# A review of minibinder variants against RimP

The target was ribosome maturation factor RimP from Synechococcus sp., a protein that helps assemble the small ribosomal subunit. Its site comprised a strand edge, a neighbouring helix with acidic and hydrophobic side chains, and the flanking loops.

Target sequence: MPHPLLPDLETLATKVAASKGFALCGIQLLTHMSPMTLEVQIRHSSGADVSLDDCAGFSGVLGDALEASTLLTDAYVLEISSPGIGDQLSSDRDFETFRGFPVEVHHRDKDDSEQRLEGLLLERDADTLQINIRGRIKRIARDCVIGVRLTSPGS

Starting binder sequence: GLRFSDGIEARRFIVRIPPGELELIVYNERGRPIAVLHVRDGRVEVSAVSEELAEYYLSTFERHRPDFERAIERSLRRAQ

A model of the two together, with the target as the first chain:
Amino acid sequence: MPHPLLPDLETLATKVAASKGFALCGIQLLTHMSPMTLEVQIRHSSGADVSLDDCAGFSGVLGDALEASTLLTDAYVLEISSPGIGDQLSSDRDFETFRGFPVEVHHRDKDDSEQRLEGLLLERDADTLQINIRGRIKRIARDCVIGVRLTSPGS
Amino acid sequence: GLRFSDGIEARRFIVRIPPGELELIVYNERGRPIAVLHVRDGRVEVSAVSEELAEYYLSTFERHRPDFERAIERSLRRAQ
């Protein structure tokens, strides 16, 4: 059951993030913890991953805004983080589990340039990764795969 | 992600501010913690899988020390 203050907290955190070139990826208030925890996830507005320095700086600015707002008057833990690790596929089990799911493949071609392809995951064996792009199978040498991530989290 | 000279990649960064404390936590691509910096009772403790990581997170703390110390004090006051 969402906490009554969560919409106001989300509005505040979104405004603060935007003012510093970030975008809010998620916010939760975990009231079963003692003290409760306000979890906030951010990325750059560009979509790029944030650094520890980014999280540190944002925690200060958001902390100041939360103090001024008086939305949370009881003790709480403030937690600022980069978005989740669970979108990347790495193990053989991951590639079996998510067969048929939308993915983005980050890979290196023969000219050492990096490319990104989107499609449905088919399989990964010892030598190749296969994805379906609008009905056509694309095979990428496994040695050329830099990363594979789900493009539809939780699907 | 931040890549270190030994090929380790830091994938997720967490700044936590419990009442009177600070935690900086770093996870690798497999979701395992690879560095923790903890400030409690004025003591700074670092645990990391490599010296390079430990030095990186100590330097991050020092760059933000005034802001972190203010946040710690603020969080403690709120708990009283």
């Amino acid at each position: 059951m969402p906490h009554p203050l969560l919409p106001d907290l989300e509005t505040l955190a979104t405004k603060v993030a935007a003012s510093k070139g970030f975008a809010l990826c998620g916010i939760q208030l975990l009231t079963h913890m003692s003290p409760m925890t306000l979890e906030v996830q951010i990325r750059h507005s560009s979509g790029a991953d944030v650094s520890l320095d980014d999280c540190a700086g944002f925690s200060g600015v958001l902390g100041d805004a939360l103090e001024a707002s008086t939305l949370l008057t009881d003790a709480y833990v403030l937690e600022i983080s980069s978005p989740g690790i669970g979108d990347q596929l790495s193990s053989d089990r991951d590639f079996e589990t998510f067969r048929g799911f939308p993915v983005e493949v980050h890979h290196r071609d023969k000219d050492d340039s990096e490319q990104r392809l989107e499609g449905l995951l088919l399989e990964r064996d010892a030598d190749t990764l296969q994805i379906n792009i609008r009905g056509r199978i694309k095979r990428i040498a496994r040695d050329c795969v830099i990363g594979v991530r789900l493009t539809s989290p939780g699907s | 992600g931040l890549r270190f000279s030994d090929g380790i990649e830091a994938r997720r960064f967490i700044v936590r501010i419990p009442p009177g404390e600070l935690e900086l936590i770093v996870y690798n691509e497999r979701g395992r913690p690879i560095a923790v910096l903890h400030v409690r009772d004025g003591r700074v403790e670092v645990s990391a899988v490599s010296e390079e990581l430990a030095e990186y997170y100590l330097s991050t703390f020092e760059r933000h020390r005034p802001d972190f110390e203010r946040a710690i004090e603020r969080s403690l006051r709120r708990a009283q």

In the 80-residue starting binder, F13, V15 and I17 of the second strand paired backbone to backbone with target S82, I80 and L78. The binder's first helix lay against the target helix, from target L52 to E67.

All structures and outcomes here were computed by a predictive model, and real binding may differ. Each variant was made from and compared with the reference, the best design up to that point. Edits always refer to the binder.

## I14V, D67S and R78L

Introducing I14V, D67S and R78L gave an improvement in predicted binding, and this variant became the reference. Binder V14 kept the strand's contacts with target E79 and S81, while helix residue S67 only grazed target G60. Binder L78 gave up a salt bridge to target E67 and rested against target T73 and Y76. No single edit could be credited.

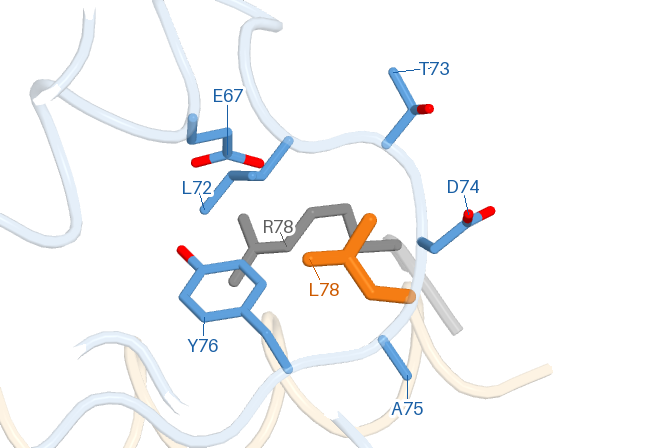
R78L beside target E67, T73 and Y76, with the old side chain gray, the new one orange and target residues blue. Only one of the repeated predictions is pictured each time, with dashes for its possible hydrogen bonds; some don't hold up in repeat predictions, and the text doesn't count them.

## R32E

The R32E variant's modelled grip was no tighter or looser than before, so the reference stood. This loop position had no lasting target contact with either charge, which probably explained the indifference.

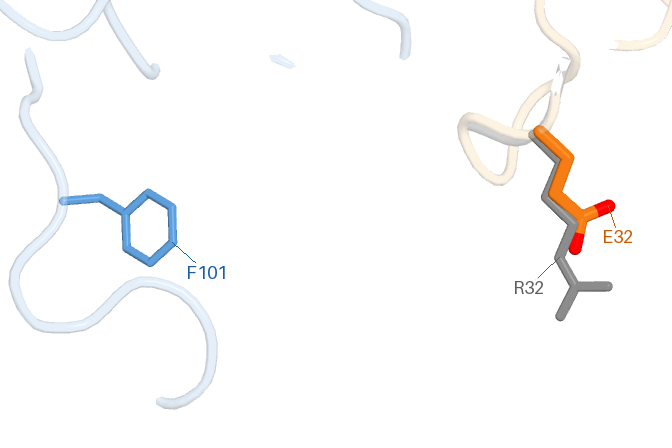
R32E, shown with target F101.

## A10P, R11P and H64N

Upon A10P, R11P and H64N, the complex was predicted to form less readily. Binder N64 still hydrogen-bonded to target D53 but no longer packed against it. The prolines lay near target G84 and I85, and binder R12 lost its hydrogen bond to the target S82 backbone. Proline restricts the backbone and may have distorted the strand, though its effect was not separated from that of H64N.

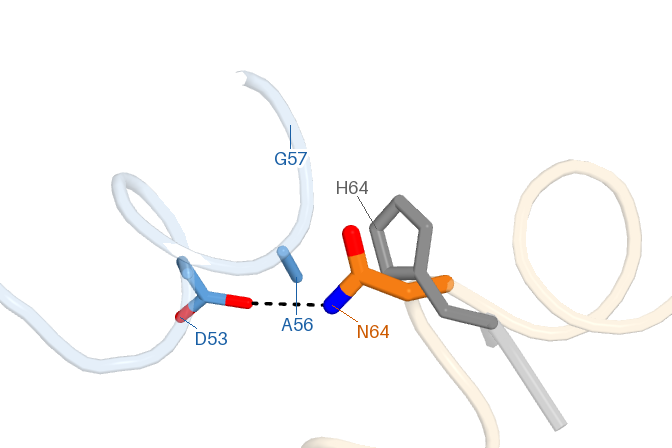
H64N with target D53, A56 and G57.

## R12Q, R30W and R74H

Introducing R12Q, R30W and R74H brought a decline in predicted binding. Binder Q12 kept the hydrogen bond to target S82, and loop residue W30 reached a separate patch around target R142 and V145. On the binder helix, H74 lost the salt bridges to target D64 and E67, a loss that may have outweighed the new contacts.

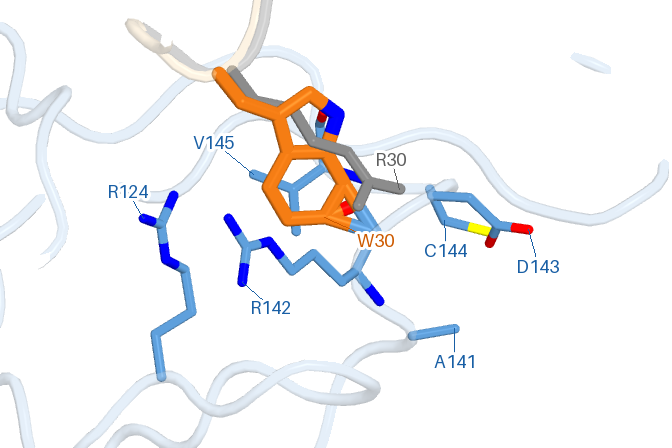
R30W near target R124, R142, D143 and V145, with the old binder laid onto the new pose.

## R11E and I17Q

With R11E and I17Q, the expected grip on the target was looser. Binder E11 lacked arginine's contact with target I85. Binder Q17 kept the backbone pairing and hydrogen-bonded to target S59, but stopped packing against target L78. Either loss could have contributed.

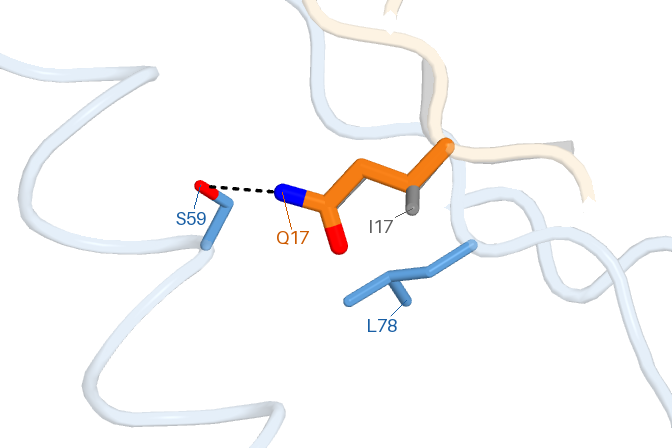
I17Q with target S59 and L78.

## I17Q and S47R

Upon I17Q and S47R, the modelled complex formed less readily. Binder R47, on another strand, merely brushed the target's C-terminal tail. Binder Q17 again bonded to target S59 and this time stayed against target L78, so lost packing could not explain both glutamine variants.

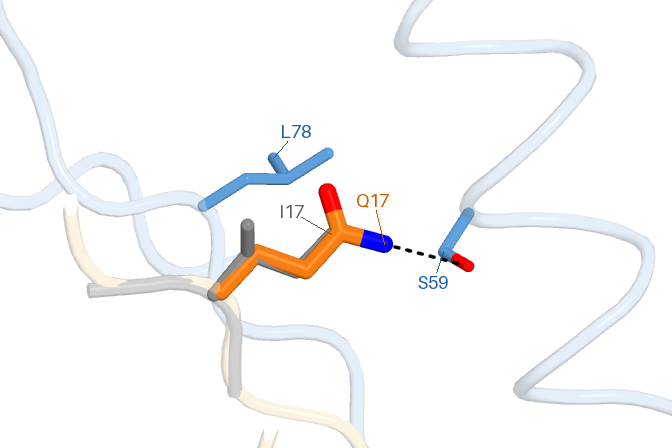
I17Q beside target S59 and L78, with the old binder superposed on the new pose.

## G31D, S67D and L78R

Introducing G31D, S67D and L78R produced no real shift in predicted binding, and the reference was kept. Neither aspartate held a target contact, while binder R78 regained its bridge to target E67 as binder R74 and R77 lost theirs. Since this undid D67S and R78L at little apparent cost, it hinted that I14V had mattered earlier, although G31D clouded the comparison.

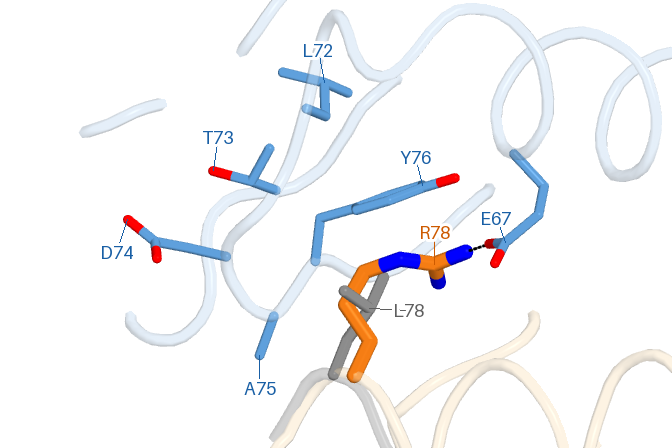
L78R with target E67 and the loop from L72 to Y76.

## R11D

The R11D variant's computed grip matched that of the reference. At this strand position, aspartate lay along target G84 to G86 and hydrogen-bonded to their backbone. Binder E29 also came close to the like-charged target D87, possibly offsetting any benefit. The variant was not adopted.

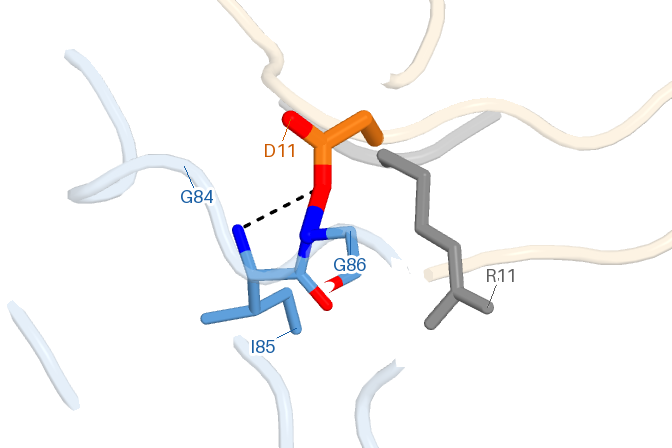
R11D with target G84, I85 and G86, the old binder overlaid on the new pose.

## R70H

Upon R70H, the complex was predicted to form as readily as before. On the binder helix, a hydrogen bond to target D64 replaced the salt bridge, suggesting that this particular charge pair was dispensable. The reference stayed.

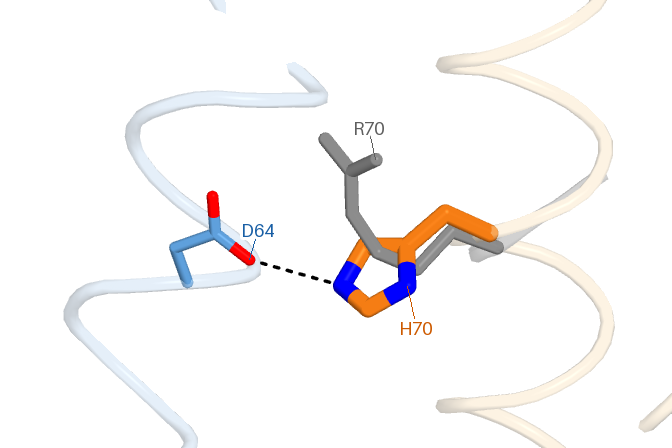
R70H beside target D64.

## V14H and R74H

Introducing V14H and R74H caused a large decline in predicted binding. Binder H14 hydrogen-bonded to target E79 and binder H74 to target Y76, but the bridges from position 74 to target D64 and E67 disappeared again. Histidine, shorter than arginine and mostly neutral, seemed poorly suited to that acidic patch. The bulkier residue at position 14 may have added to the cost.

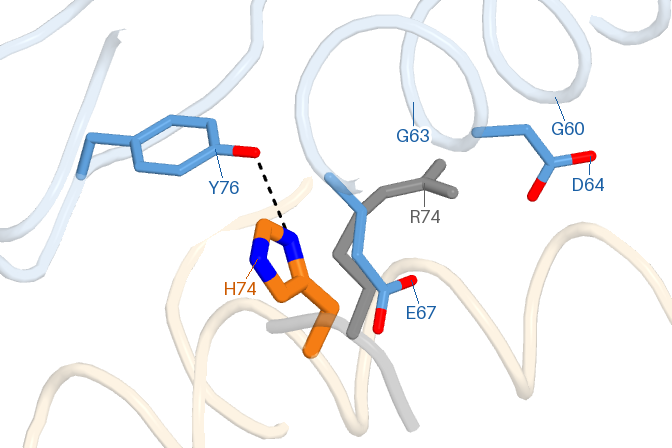
R74H among target G63, D64, E67 and Y76.

## R11I and V15I

With R11I and V15I, the modelled grip was slightly looser. Binder I15 kept its strand pairing and reached beyond target C55 to L52 and A56. Binder I11 lost the contact with target I85, and binder R12 its bond to target S82. The pair thus gave no net benefit despite broader hydrophobic contact.

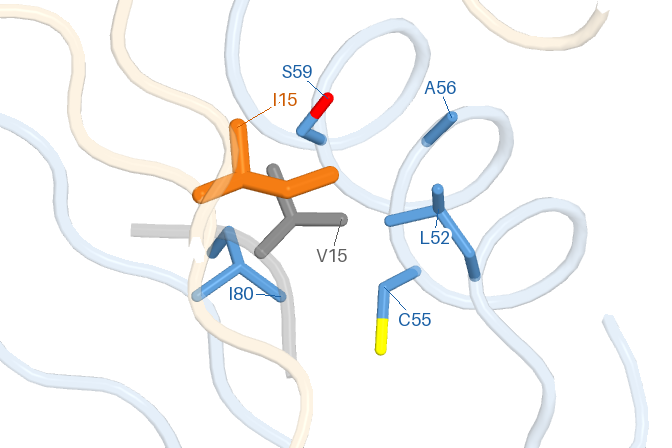
V15I among target L52, C55, A56 and I80.

## P33L

Upon P33L, the computed complex formed about as readily, leaving the reference in place. This previously unengaged loop position paired with the backbone of target Q88 and touched target D94 and F98. The added contacts did not explain the unchanged outcome.

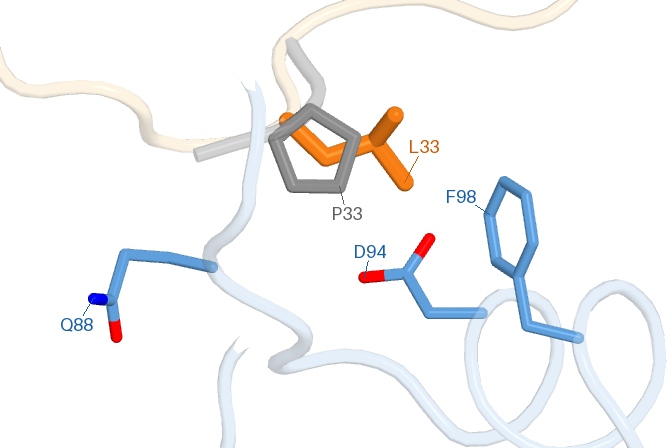
P33L with target Q88, D94 and F98, the old binder laid onto the new pose.

## I17Q

Introducing I17Q alone led to a decline in predicted binding. Backbone pairing and packing with target L78 survived, and the hydrogen bond to target S59 returned. With the edit isolated, a plausible reading of all three I17Q variants was that this bond did not repay the cost of removing a polar amide from water.

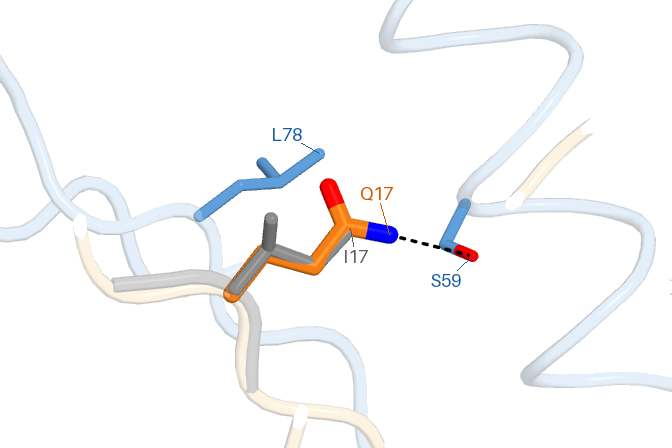
I17Q next to target S59 and L78.

## V14D, R30N and H64Y

The predicted grip of the V14D, R30N and H64Y variant was far looser. Binder D14 lost valine's packing and placed a negative charge beside target E79, making repulsion a likely contributor. Binder N30 hydrogen-bonded to target R108, and binder Y64 lay across target D53, A56 and G57. Their separate effects remained unknown.

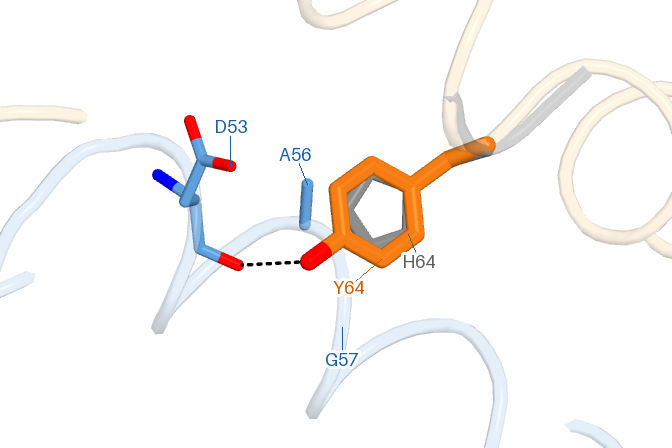
H64Y with target D53, A56 and G57, the old binder superposed on the new pose.

## H64K

Upon H64K, the complex was predicted to form more readily, and this variant became the reference. Lysine lay against target D53 and A56 without histidine's hydrogen bond. Its positive charge plausibly suited the acidic target helix, but it formed no salt bridge here and some bridges elsewhere were lost, so the contacts alone did not explain the gain.

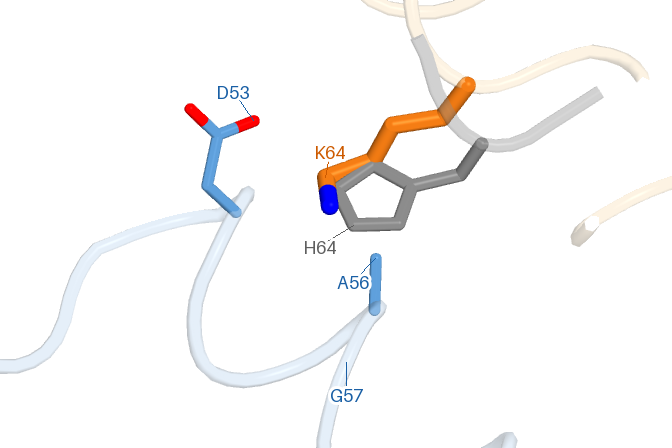
H64K beside target D53, A56 and G57.

## F13Q, V15Y and L24I

Introducing F13Q, V15Y and L24I brought a steep decline in expected binding. Binder Q13 lost both the aromatic packing against target V50, S51 and L52 and the backbone pairing with target S82, bonding instead to the target L52 backbone. Binder Y15 spread toward target S59, while binder I24 still touched target L52. Lost anchoring at position 13 was a likely cause, though tyrosine's bulk could also have shifted the strand.

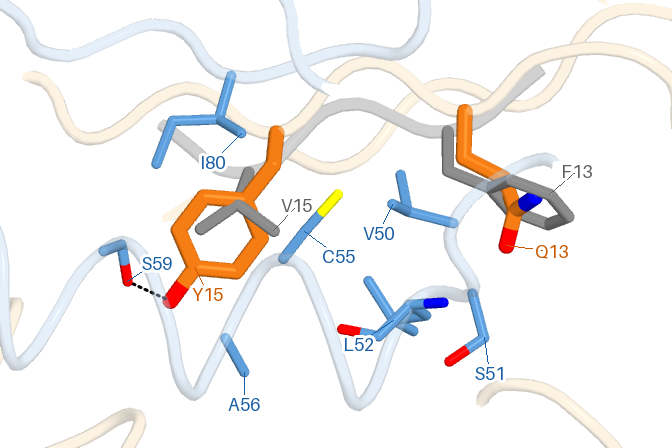
V15Y and F13Q among target V50, S51, L52, C55, S59 and I80.

## R11D and Y57V

With R11D and Y57V, the modelled grip was slightly tighter, and both edits entered the reference. Binder D11 lay against target G84 and I85. On the binder helix, V57 still met target L52, now joined by binder Y56 and T60, and binder K64 bridged to target D53. The smaller valine may have let the helix settle, but R11D had been neutral only in an earlier reference, so credit remained uncertain.

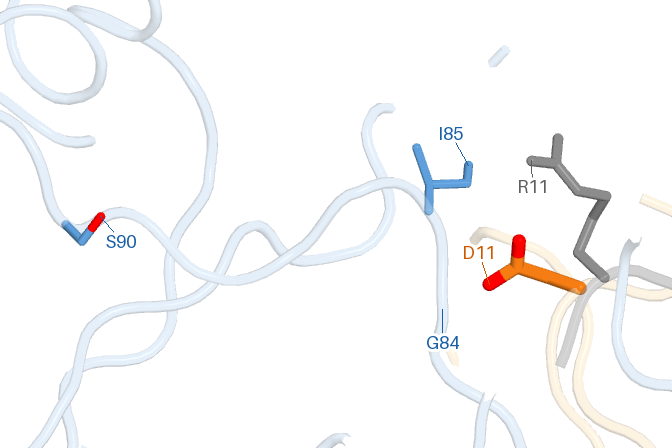
R11D with target G84, I85 and S90.

## R16Y, N28H and A79M

Upon R16Y, N28H and A79M, the complex was expected to form less readily. Binder Y16 lay against target V77 and E79 but could not keep arginine's salt bridge to the latter. Binder H28 stayed clear of the target and binder M79 only skimmed target A75, leaving the lost bridge as the likeliest, though unproven, cause.

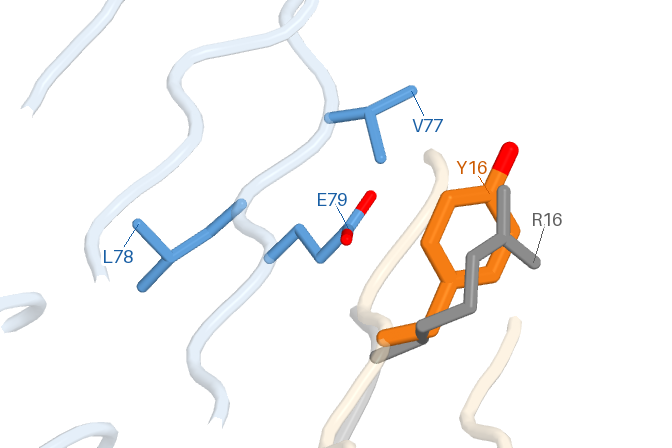
R16Y with target V77, L78 and E79.

## The resulting design

The best design carried R11D, I14V, Y57V, H64K, D67S and R78L. Its predicted binding was far better than that of the start, and its interface was modelled with confidence.

Final binder sequence: GLRFSDGIEADRFVVRIPPGELELIVYNERGRPIAVLHVRDGRVEVSAVSEELAEYVLSTFERKRPSFERAIERSLRLAQ

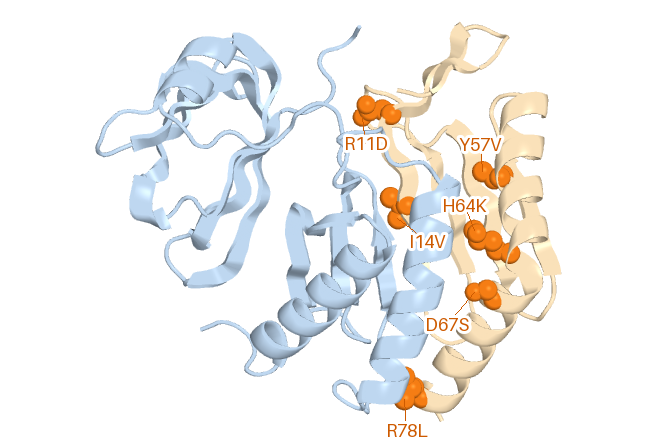
The whole final complex, with the target pale blue, the binder pale orange and side chains that differ from the start as orange spheres.

## What the predictions favored

The predictions favored a binder strand paired with target L78, I80 and S82, carrying an aromatic F13, a compact hydrophobic V15 and a nonpolar I17. On the strand's other face, a small neutral V14 and a positive R16 suited target E79.

Along the binder helix, they favored lysine at position 64 near target D53 and arginine at 74 near target D64 and E67. Binder L24, Y56, V57 and T60 covered the hydrophobic target L52. Binder positions 32, 33 and 70 tolerated the edits tried, as did 67 and 78 in combination, and extra loop contacts brought no evident reward.

The clearest thing to avoid in the binder was glutamine at position 17. Combined edits also argued, less directly, against glutamine at 13, aspartate or histidine at 14, bulk at 15, prolines at 10 and 11, and loss of the positive charge at 16 or 74.